# Mutating an antibody Fv against gas vesicle protein F

The target is gas vesicle protein F (GvpF) from Haloferax mediterranei.

Target sequence: MSDNLYTYGVIEQEDIELEIDGVAGAERVYTVDYRTLSAVVSDIDTTDPERTDEDVQVHNTVLQHVLEYDGGRTVVPMSFGMAFKNGRTLKGVMRGARRALRSALNDIEGTVELGVKIITSSEGGVSHDAIRADIGDRLSELSINETENDLFSDRLVVNKSYLVARDRRDDFDAAIDTIEEEYGDELTVQYTGPWAPYNFVDIHIGADQQRGR

Starting Fv, numbered sequentially along its heavy (H:) and light (L:) chains: VH: EVQLVESGGGLVKPGGSLRLSCAASGFTFSSYAMSWVRQTPEKRLEWVATISSGGSYTYFPDSVQGRFTISRDNAKNSLYLQMNSLRAEDTAVYYCARQKYYDFWYGYRAFDIWGQGTTVTVSS VL: DIVMTQTPLSLSVTPGQPASISCKSSQSLLHSDGKTYLNWYLQKPGQSPQLLIYEVSNRFSGVPDRFSGSGSGTDFTLKISRVEAEDVGVYYCMQGIHLPYTFGGGTKVEIK

Predicted structure:
């Protein structure tokens, strides 16, 4: 095995070792510590992994697993493809990004990302703007932050990502249930997650380090 | 090896119907949104349809809405385009395309794998 | 619909020289999530289109580093730092932010 490490994300210092599928056929995901931080990594034979859709999905699956495993934790996700020659190089990058990583961990502490898509049943007379405003107000009140995603259908009235505190997750779930009950067959709700809050952090490391050597 | 292979193209009269098929191999088909994109004789590319990875969401431009239907059979790794009420302007090479970005959470971004195309000619 | 306008329509380049292709959109391609959904494709003679660049500047797997994308908002550029014979074909930009997805009209690149 080479010394190369593929990086998925950063957590508060914790020893984790999981026998799960990783990028580029890895079968083990584990942590490398740097002070109060741990990088979630797997072994890889290159520092320039091929970006396949299969491995992008594996990357996301690893992040989701770490997010929820053993009671859950805060995860700062990394973009696909951040691989380093060895643990020393990885720790050097973490040292350079330590303040940004700490700030990101603090900003998303104890949170998850939830996805909500809502489709109306037809053009049958229900105002999309009124529905969007009503549902938007109700869900926004239960979230810390939100981002709006593309509407890719005329019937798609909500397509949002929400940053939600874990201790408000049950309230958010209940709001979704209430919306489904109140609107009945007029709406279909797709409610997804939890995800690591990728849409709510702005950290891109590794790519700069590889270019900077 | 990732492959998409289209079939079902041919000559058809205006008002006729055709069903295109796309056989996928070399990847987990059910994990990807899939699209049809056509190339006109003038070499313009036009998006024609998208279906979500599970098949729950389908999308069409106004030019084909109500005439075309997209479907998939994940057990057979197959994508289909049913084209009804065909018009001369539907003449094109039809490509099956895989959406590159099953985004971390939402969306569709680009078409990373394209088939070789199947030709549809609508002519009296 | 978002109109994608490419210039030039065609480009003849001496091998080893740079090439630059412009793509302009009729609306901003910047999404509220902070990402910009602008892609580039190459269709070589007799072949299907192939993805080169996604989200403005990200090279797709296997794409040589002589290809680079840049831009923001409504103005985007694809650059080839040193054109090679294998780069001939038609280049298309595409927006992926709003339905219907739309492509530019294409820029044909030829070797002198």
């Amino acid at each position: 095995m080479s010394d190369n490490l593929y990086t998925y994300g950063v957590i508060e210092q914790e020893d984790i070792e999981l026998e799960i599928d990783g990028v580029a056929g890895a079968e083990r995901v584990y942590t490398v510590d740097y002070r109060t931080l741990s990088a979630v990594v797997s072994d890889i034979d290159t520092t320039d992994p091929e970006r396949t859709d299969e491995d992008v999905q594996v990357h996301n699956t690893v992040l989701q697993h770490v997010l929820e495993y053993d009671g859950g934790r805060t995860v700062v996700p990394m973009s696909f493809g951040m691989a380093f020659k060895n643990g020393r190089t990885l720790k050097g990058v973490m040292r350079g990004a330590r303040r940004a990583l700490r700030s990101a961990l603090n900003d998303i502490e104890g949170t998850v990302e939830l996805g909500v898509k809502i489709i109306t049943s037809s053009e049958g007379g229900v105002s999309h703007d009124a529905i969007r405003a009503d549902i938007g107000d109700r869900l926004s009140e239960l979230s810390i932050n939100e981002t709006e995603n593309d509407l890719f259908s005329d019937r798609l009235v909500v397509n949002k990502s929400y940053l939600v505190a874990r201790d408000r997750r049950d309230d958010f779930d209940a709001a979704i249930d209430t919306i489904e009950e109140e609107y009945g067959d007029e709406l279909t709700v797709q409610y997804t997650g939890p995800w690591a809050p990728y849409n709510f952090v702005d950290i891109h490391i590794g790519a700069d380090q590889q270019r900077g050597r | 090896e990732v492959q998409l292979v289209e079939s079902g193209g041919g000559l058809v009269k205006p008002g006729g119907s055709l069903r295109l098929s796309c056989a996928a191999s070399g990847f987990t088909f059910s994990s990807y949104a899939m699209s049809w994109v056509r190339q006109t004789p003038e070499k313009r590319l036009e998006w024609v349809a998208t279906i979500s990875s599970g098949g729950s969401y389908t999308y069409f431009p106004d030019s084909v809405q109500g005439r075309f239907t997209i479907s998939r059979d994940n057990a057979k790794n197959s994508l289909y385009l049913q084209m009804n009420s065909l018009r001369a302007e539907d003449t094109a090479v039809y490509y099956c395309a895989r959406q590159k970005y099953y985004d971390f959470w939402y969306g569709y971004r680009a078409f990373d794998i394209w088939g070789q195309g199947t030709t549809v000619t609508v002519s009296s | 619909d978002i109109v994608m306008t490419q210039t030039p329509l065609s480009l003849s380049v001496t091998p080893g020289q740079p090439a630059s292709i412009s793509c302009k959109s009729s609306q901003s391609l910047l999404h509220s999530d902070g990402k910009t959904y602008l892609n580039w494709y190459l269709q070589k003679p007799g072949q299907s289109p192939q993805l080169l660049i996604y989200e403005v500047s990200n090279r797709f797997s296997g794409v040589p580093d002589r290809f680079s994308g840049s831009g923001s908002g409504t103005d985007f550029t694809l650059k080839i730092s040193r054109v090679e014979a294998e780069d001939v074909g038609v280049y298309y930009c595409m927006q992926g932010i709003h339905l219907p997805y739309t492509f530019g009209g294409g820029t044909k690149v030829e070797i002198k």

All structures and effects on binding described here are computed, not measured.

1. Q: Does L:S28R leave predicted binding better or worse than that of the starting Fv? A: Neither; both look equally poor. A long, positive side chain replaces a small hydroxyl in CDR-L1, but neither version can be placed reliably on the target. The starting Fv remains the parent sequence, the design on which new mutations are made.

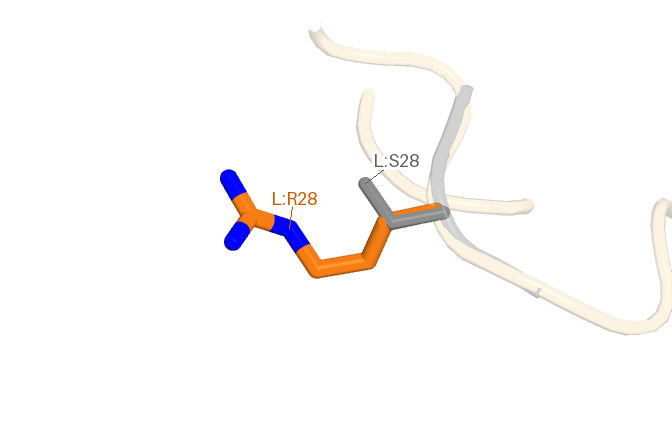
L:S28R, with the old binder overlaid on the new pose, the old side chain gray and the new one orange; target residues, blue in close-ups, are too distant to appear here. These views use one predicted model apiece and draw its polar contacts as dashes; the text goes by what most predictions agree on, which may be fewer bonds.

2. Q: Is modelled binding worse or better with H:Y106S and L:S32N? A: Neither; it is just as poor. CDR-H3 loses an aromatic ring and CDR-L1 gains an amide, with no dependable interface before or after. Both mutations are dropped.

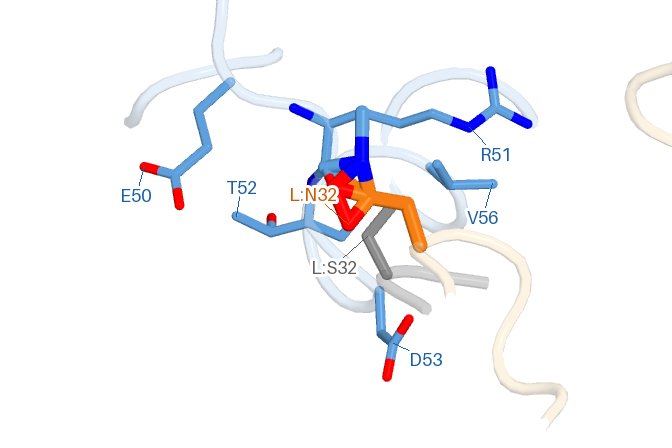
L:S32N in overlay, near target Glu50, Arg51, Thr52, Asp53 and Val56.

3. Q: Is predicted binding impaired by H:Y106S, L:H31Y and L:D33W? A: No, it stays at the same poor level. Two large aromatics offer CDR-L1 more surface to bury, yet the Fv's position remains uncertain. The parent sequence stands.

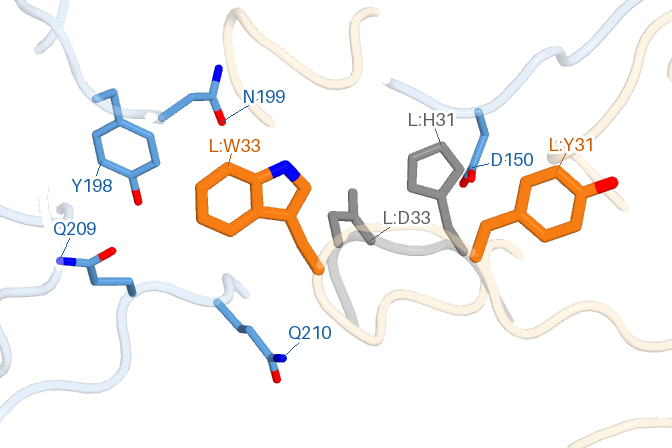
L:D33W and L:H31Y in overlay, with target Asp150, Tyr198, Asn199, Gln209 and Gln210.

4. Q: What do H:Y106S, L:D33Y and L:K35E do to expected affinity? A: They leave it as low as before. CDR-L1 trades an acid for a ring and a positive charge for a negative one, but no trustworthy contacts emerge. This variant is set aside.

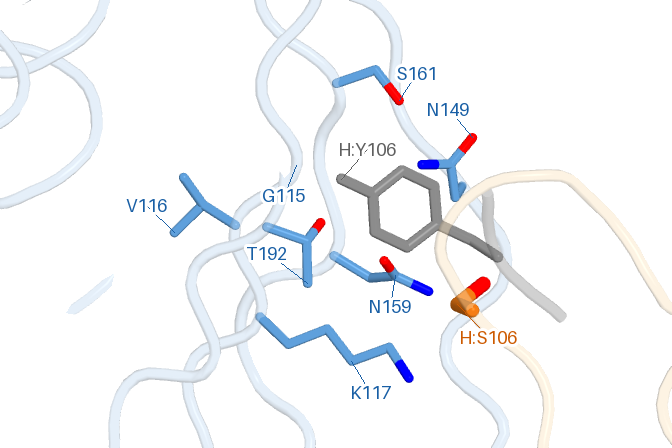
H:Y106S, with target residues including Lys117, Asn149, Asn159 and Thr192.

5. Q: Tell me whether H:Q99H, H:I113V and L:S32N make predicted binding better or worse than the parent sequence's. A: Neither; it looks equally poor. With these two changes in CDR-H3 and one in CDR-L1, the binding mode is still unresolved, so little can be learned about any one side chain. The parent sequence stays.

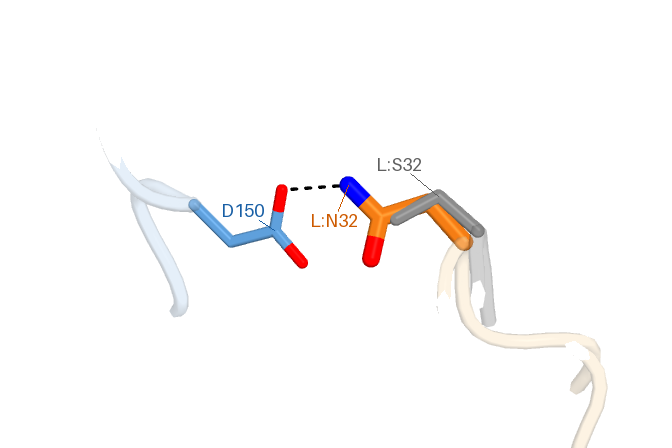
L:S32N in overlay, near target Asp150.

6. Q: Is computed binding worse or better with H:Y106K, L:D33Y, L:K35E, L:T36N and L:L99R? A: Neither; it remains poor. Charges shift across CDR-H3, CDR-L1 and CDR-L3 without settling where the Fv sits. Although there is no clear gain, all five mutations are carried forward as the new parent sequence.

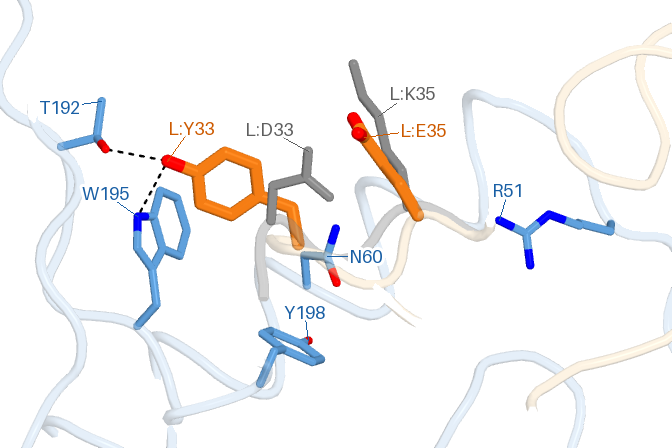
L:D33Y and L:K35E in overlay, with target Arg51, Asn60, Thr192, Trp195 and Tyr198.

7. Q: Do H:S52Y and L:N58K impair modelled binding? A: No, it is as weak as before. A bulky ring in CDR-H2 and a positive charge in CDR-L2 yield no interface reliable enough to interpret. Neither is kept.

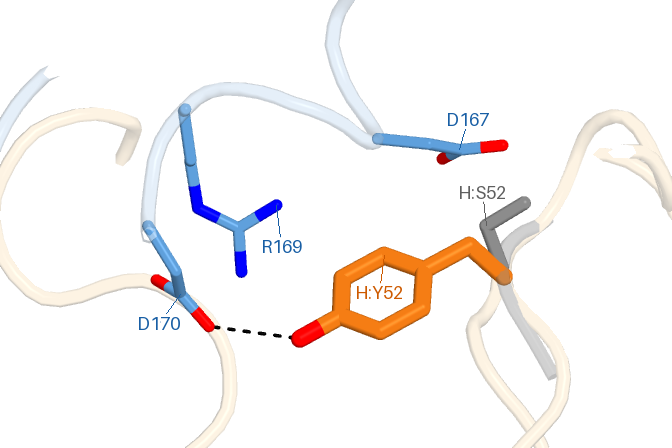
H:S52Y in overlay, near target Asp167, Arg169 and Asp170.

8. Q: Please excuse the basic question, but what do H:Y108H and L:G34N do to predicted affinity? A: They leave it equally low. A CDR-H3 ring shrinks and a flexible CDR-L1 glycine acquires a side chain, while the complex remains ill defined. The parent sequence is unchanged.

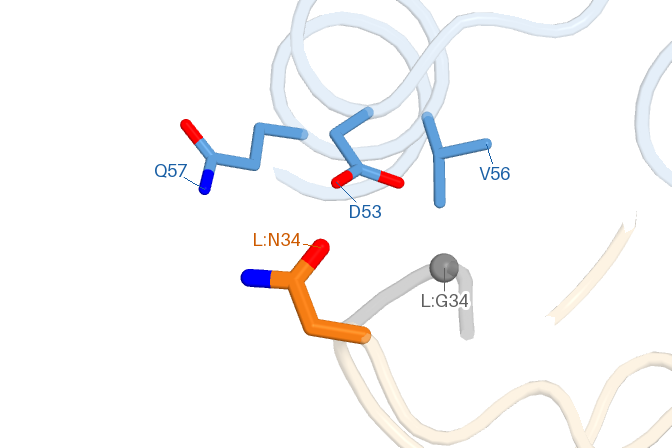
L:G34N in overlay, near target Asp53, Val56 and Gln57.

9. Q: Does L:L30Y leave predicted binding better or worse than the parent sequence's? A: Better. With leucine at this CDR-L1 position, the Fv has no reliable placement. With tyrosine it has one, and the ring rests against target Ser79 and Tyr198. A flat aromatic with a polar tip plausibly suits these two loop residues better than a branched aliphatic chain does. The mutation is kept.

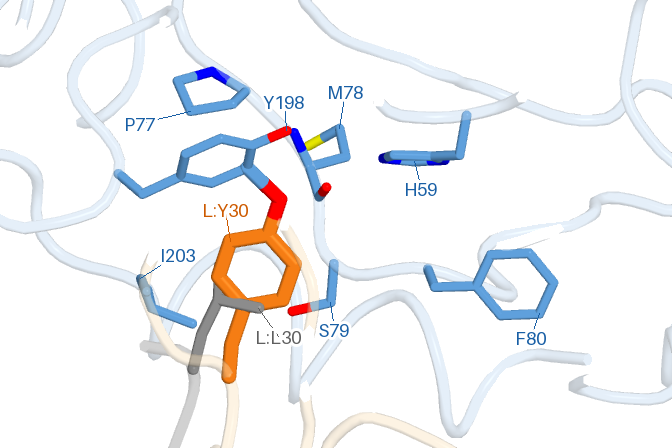
L:L30Y, with target residues including His59, Ser79, Phe80 and Tyr198.

10. Q: Is modelled binding worse or better with H:Q99H? A: Far better. Glutamine at this CDR-H3 position only grazes target Phe152, whereas histidine lies snugly against it, probably because a flat ring makes a better partner for the phenyl group. Elsewhere, H:Tyr57 gains a hydrogen bond to the backbone of target Leu156 and L:Tyr33 settles against target Thr192, while H:Ser52 loses its packing with target Ser153. The same mutation brings no visible benefit in the round 5 combination, so it may need an interface that is already in place. It joins the parent sequence.

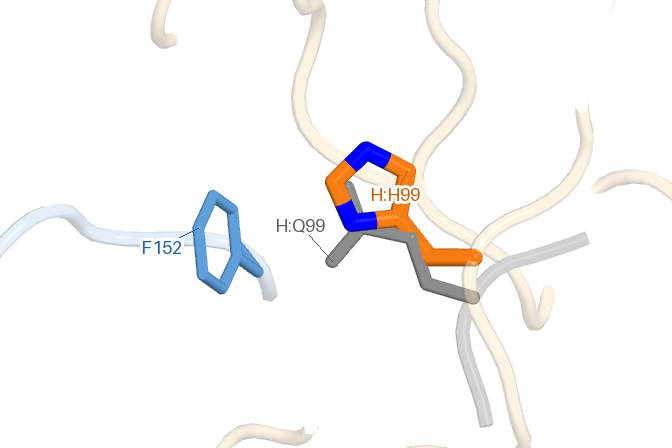
H:Q99H beside target Phe152.

11. Q: Is predicted binding impaired by L:G34N? A: No, it is about the same. This CDR-L1 position retains its backbone hydrogen bond to target Arg51. The asparagine also nestles against target Val56 and Asn60, hydrogen bonding to Asn60 and to the Val56 backbone. Among other shifts, L:Tyr30 switches its hydrogen bond from target Asn60 to His59, and H:Phe104 loses its packing with target Ser153. The gains and losses may cancel. The parent sequence keeps its glycine.

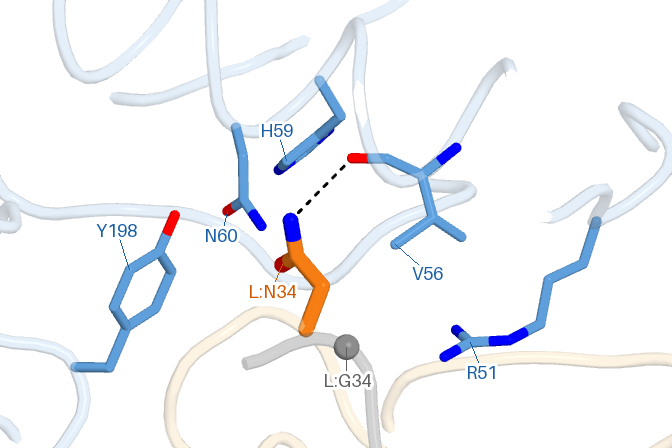
L:G34N, with target Arg51, Val56, His59, Asn60 and Tyr198.

12. Q: What do H:S35H, L:S28R and L:G34N do to expected affinity? A: They leave it roughly unchanged. In CDR-H1, H:His35 just reaches target Phe152, where serine makes no lasting contact. L:Arg28 exchanges serine's hydrogen bond to target Ser79 for glancing contacts. L:Asn34 keeps the backbone bond to target Arg51 and adds hydrogen bonds to His59, Tyr198 and the Phe80 backbone. However, L:Tyr30 loses its hold on target Asn60 and Ser79, and L:Tyr33 its packing against Thr192. CDR-L1 seems to redistribute its contacts without net benefit, and none of the three is kept.

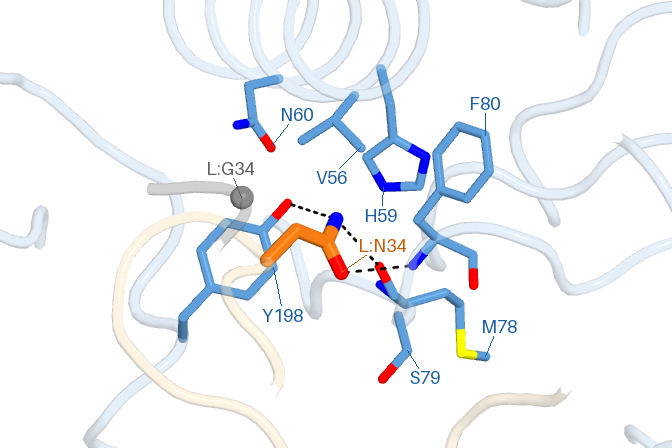
L:G34N, with target residues including His59, Ser79, Phe80 and Tyr198.

13. Q: Tell me whether H:Q65K makes computed binding better or worse than the parent sequence's. A: Neither; it looks about equal. This framework position makes no persistent target contact with either side chain. The two contacts that H:Tyr57 and L:Tyr33 gain in round 10 disappear, while light-chain hydrogen bonds to target Arg51, Gly115 and His204 appear. Nothing local explains these shifts, and the mutation is dropped.

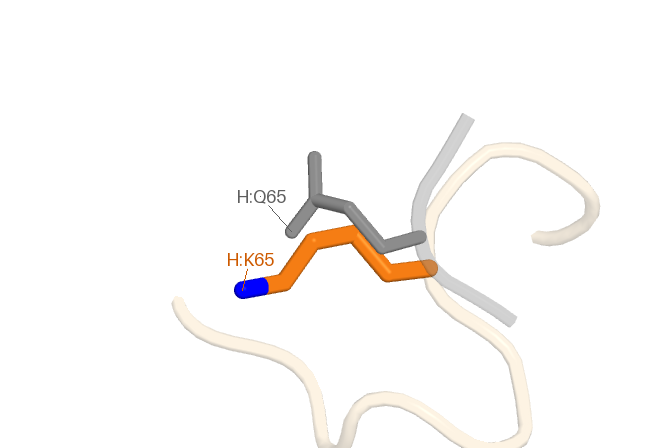
H:Q65K, with no target residue near enough to show.

14. Q: Is predicted binding worse or better with H:Q65K, L:S28R and L:E55Y? A: Worse. H:Lys65 again has no steady partner. L:Arg28 preserves the hydrogen bond to target Ser79 and adds one to the Ile203 backbone. In CDR-L2, L:Tyr55 brushes target Arg51, where glutamate has no stable contact. Despite extra heavy-chain packing, L:Gly34 loses its backbone bond to target Arg51, and L:Tyr33 loses both its hydrogen bond and its packing with target Thr192. Loosening this part of CDR-L1 may explain the decline. L:E55Y is a suspect, since the other two mutations appear in neutral variants, but it is never tested alone. The parent sequence stands.

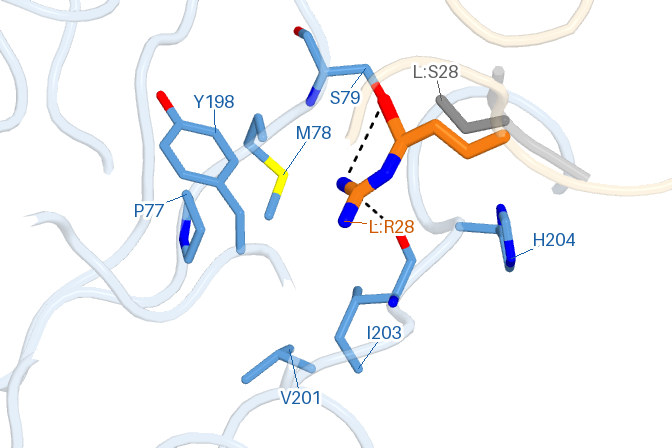
L:S28R, with target residues including Pro77, Ser79, Tyr198 and Ile203.

The best design overall comes from round 10 and carries H:Q99H, H:Y106K, L:L30Y, L:D33Y, L:K35E, L:T36N and L:L99R. It is predicted to bind far better than the starting Fv, although its modelled interface is still weak.

Final sequence: VH: EVQLVESGGGLVKPGGSLRLSCAASGFTFSSYAMSWVRQTPEKRLEWVATISSGGSYTYFPDSVQGRFTISRDNAKNSLYLQMNSLRAEDTAVYYCARHKYYDFWKGYRAFDIWGQGTTVTVSS VL: DIVMTQTPLSLSVTPGQPASISCKSSQSLYHSYGENYLNWYLQKPGQSPQLLIYEVSNRFSGVPDRFSGSGSGTDFTLKISRVEAEDVGVYYCMQGIHRPYTFGGGTKVEIK

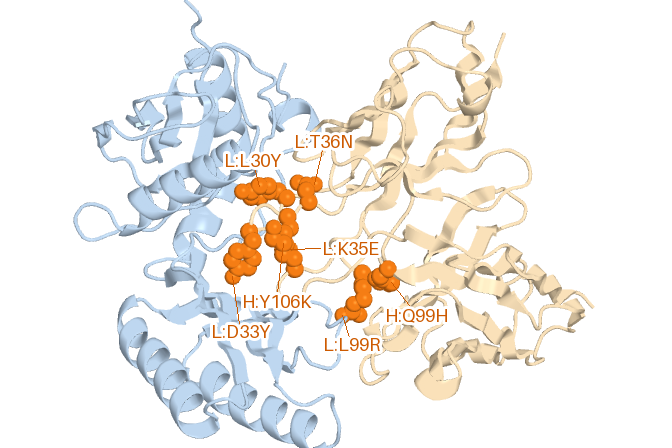
The final complex, with the target pale blue, the binder pale orange and side chains that differ from the start as orange spheres.

Against this target, the predictions most clearly favor rings at two positions: histidine at H:99, against target Phe152, and tyrosine at L:30, against target Ser79, Phe80 and Tyr198. Phe152 looks like the central anchor, surrounded also by H:Ala33, H:Thr50, H:Ser52, H:Tyr102 and H:Arg109.

The supporting contacts are not tested individually. Serines and glycines from H:Ser52 to H:Ser56 supply hydrogen bonds to target Asp154, and the large aromatics H:Phe104 and H:Trp105 cover target Ile119. Target Asp150 takes a salt bridge from the positive L:Arg99 and a hydrogen bond from L:Tyr101, while the ring of L:Tyr33 meets target Thr192 and Trp195.

The predictions give no reason to enlarge L:Ser28 or L:Gly34, or to add charge at H:65. They favor avoiding combinations that cost CDR-L1 its hydrogen bonds to target Arg51 and Thr192, even when new contacts form elsewhere.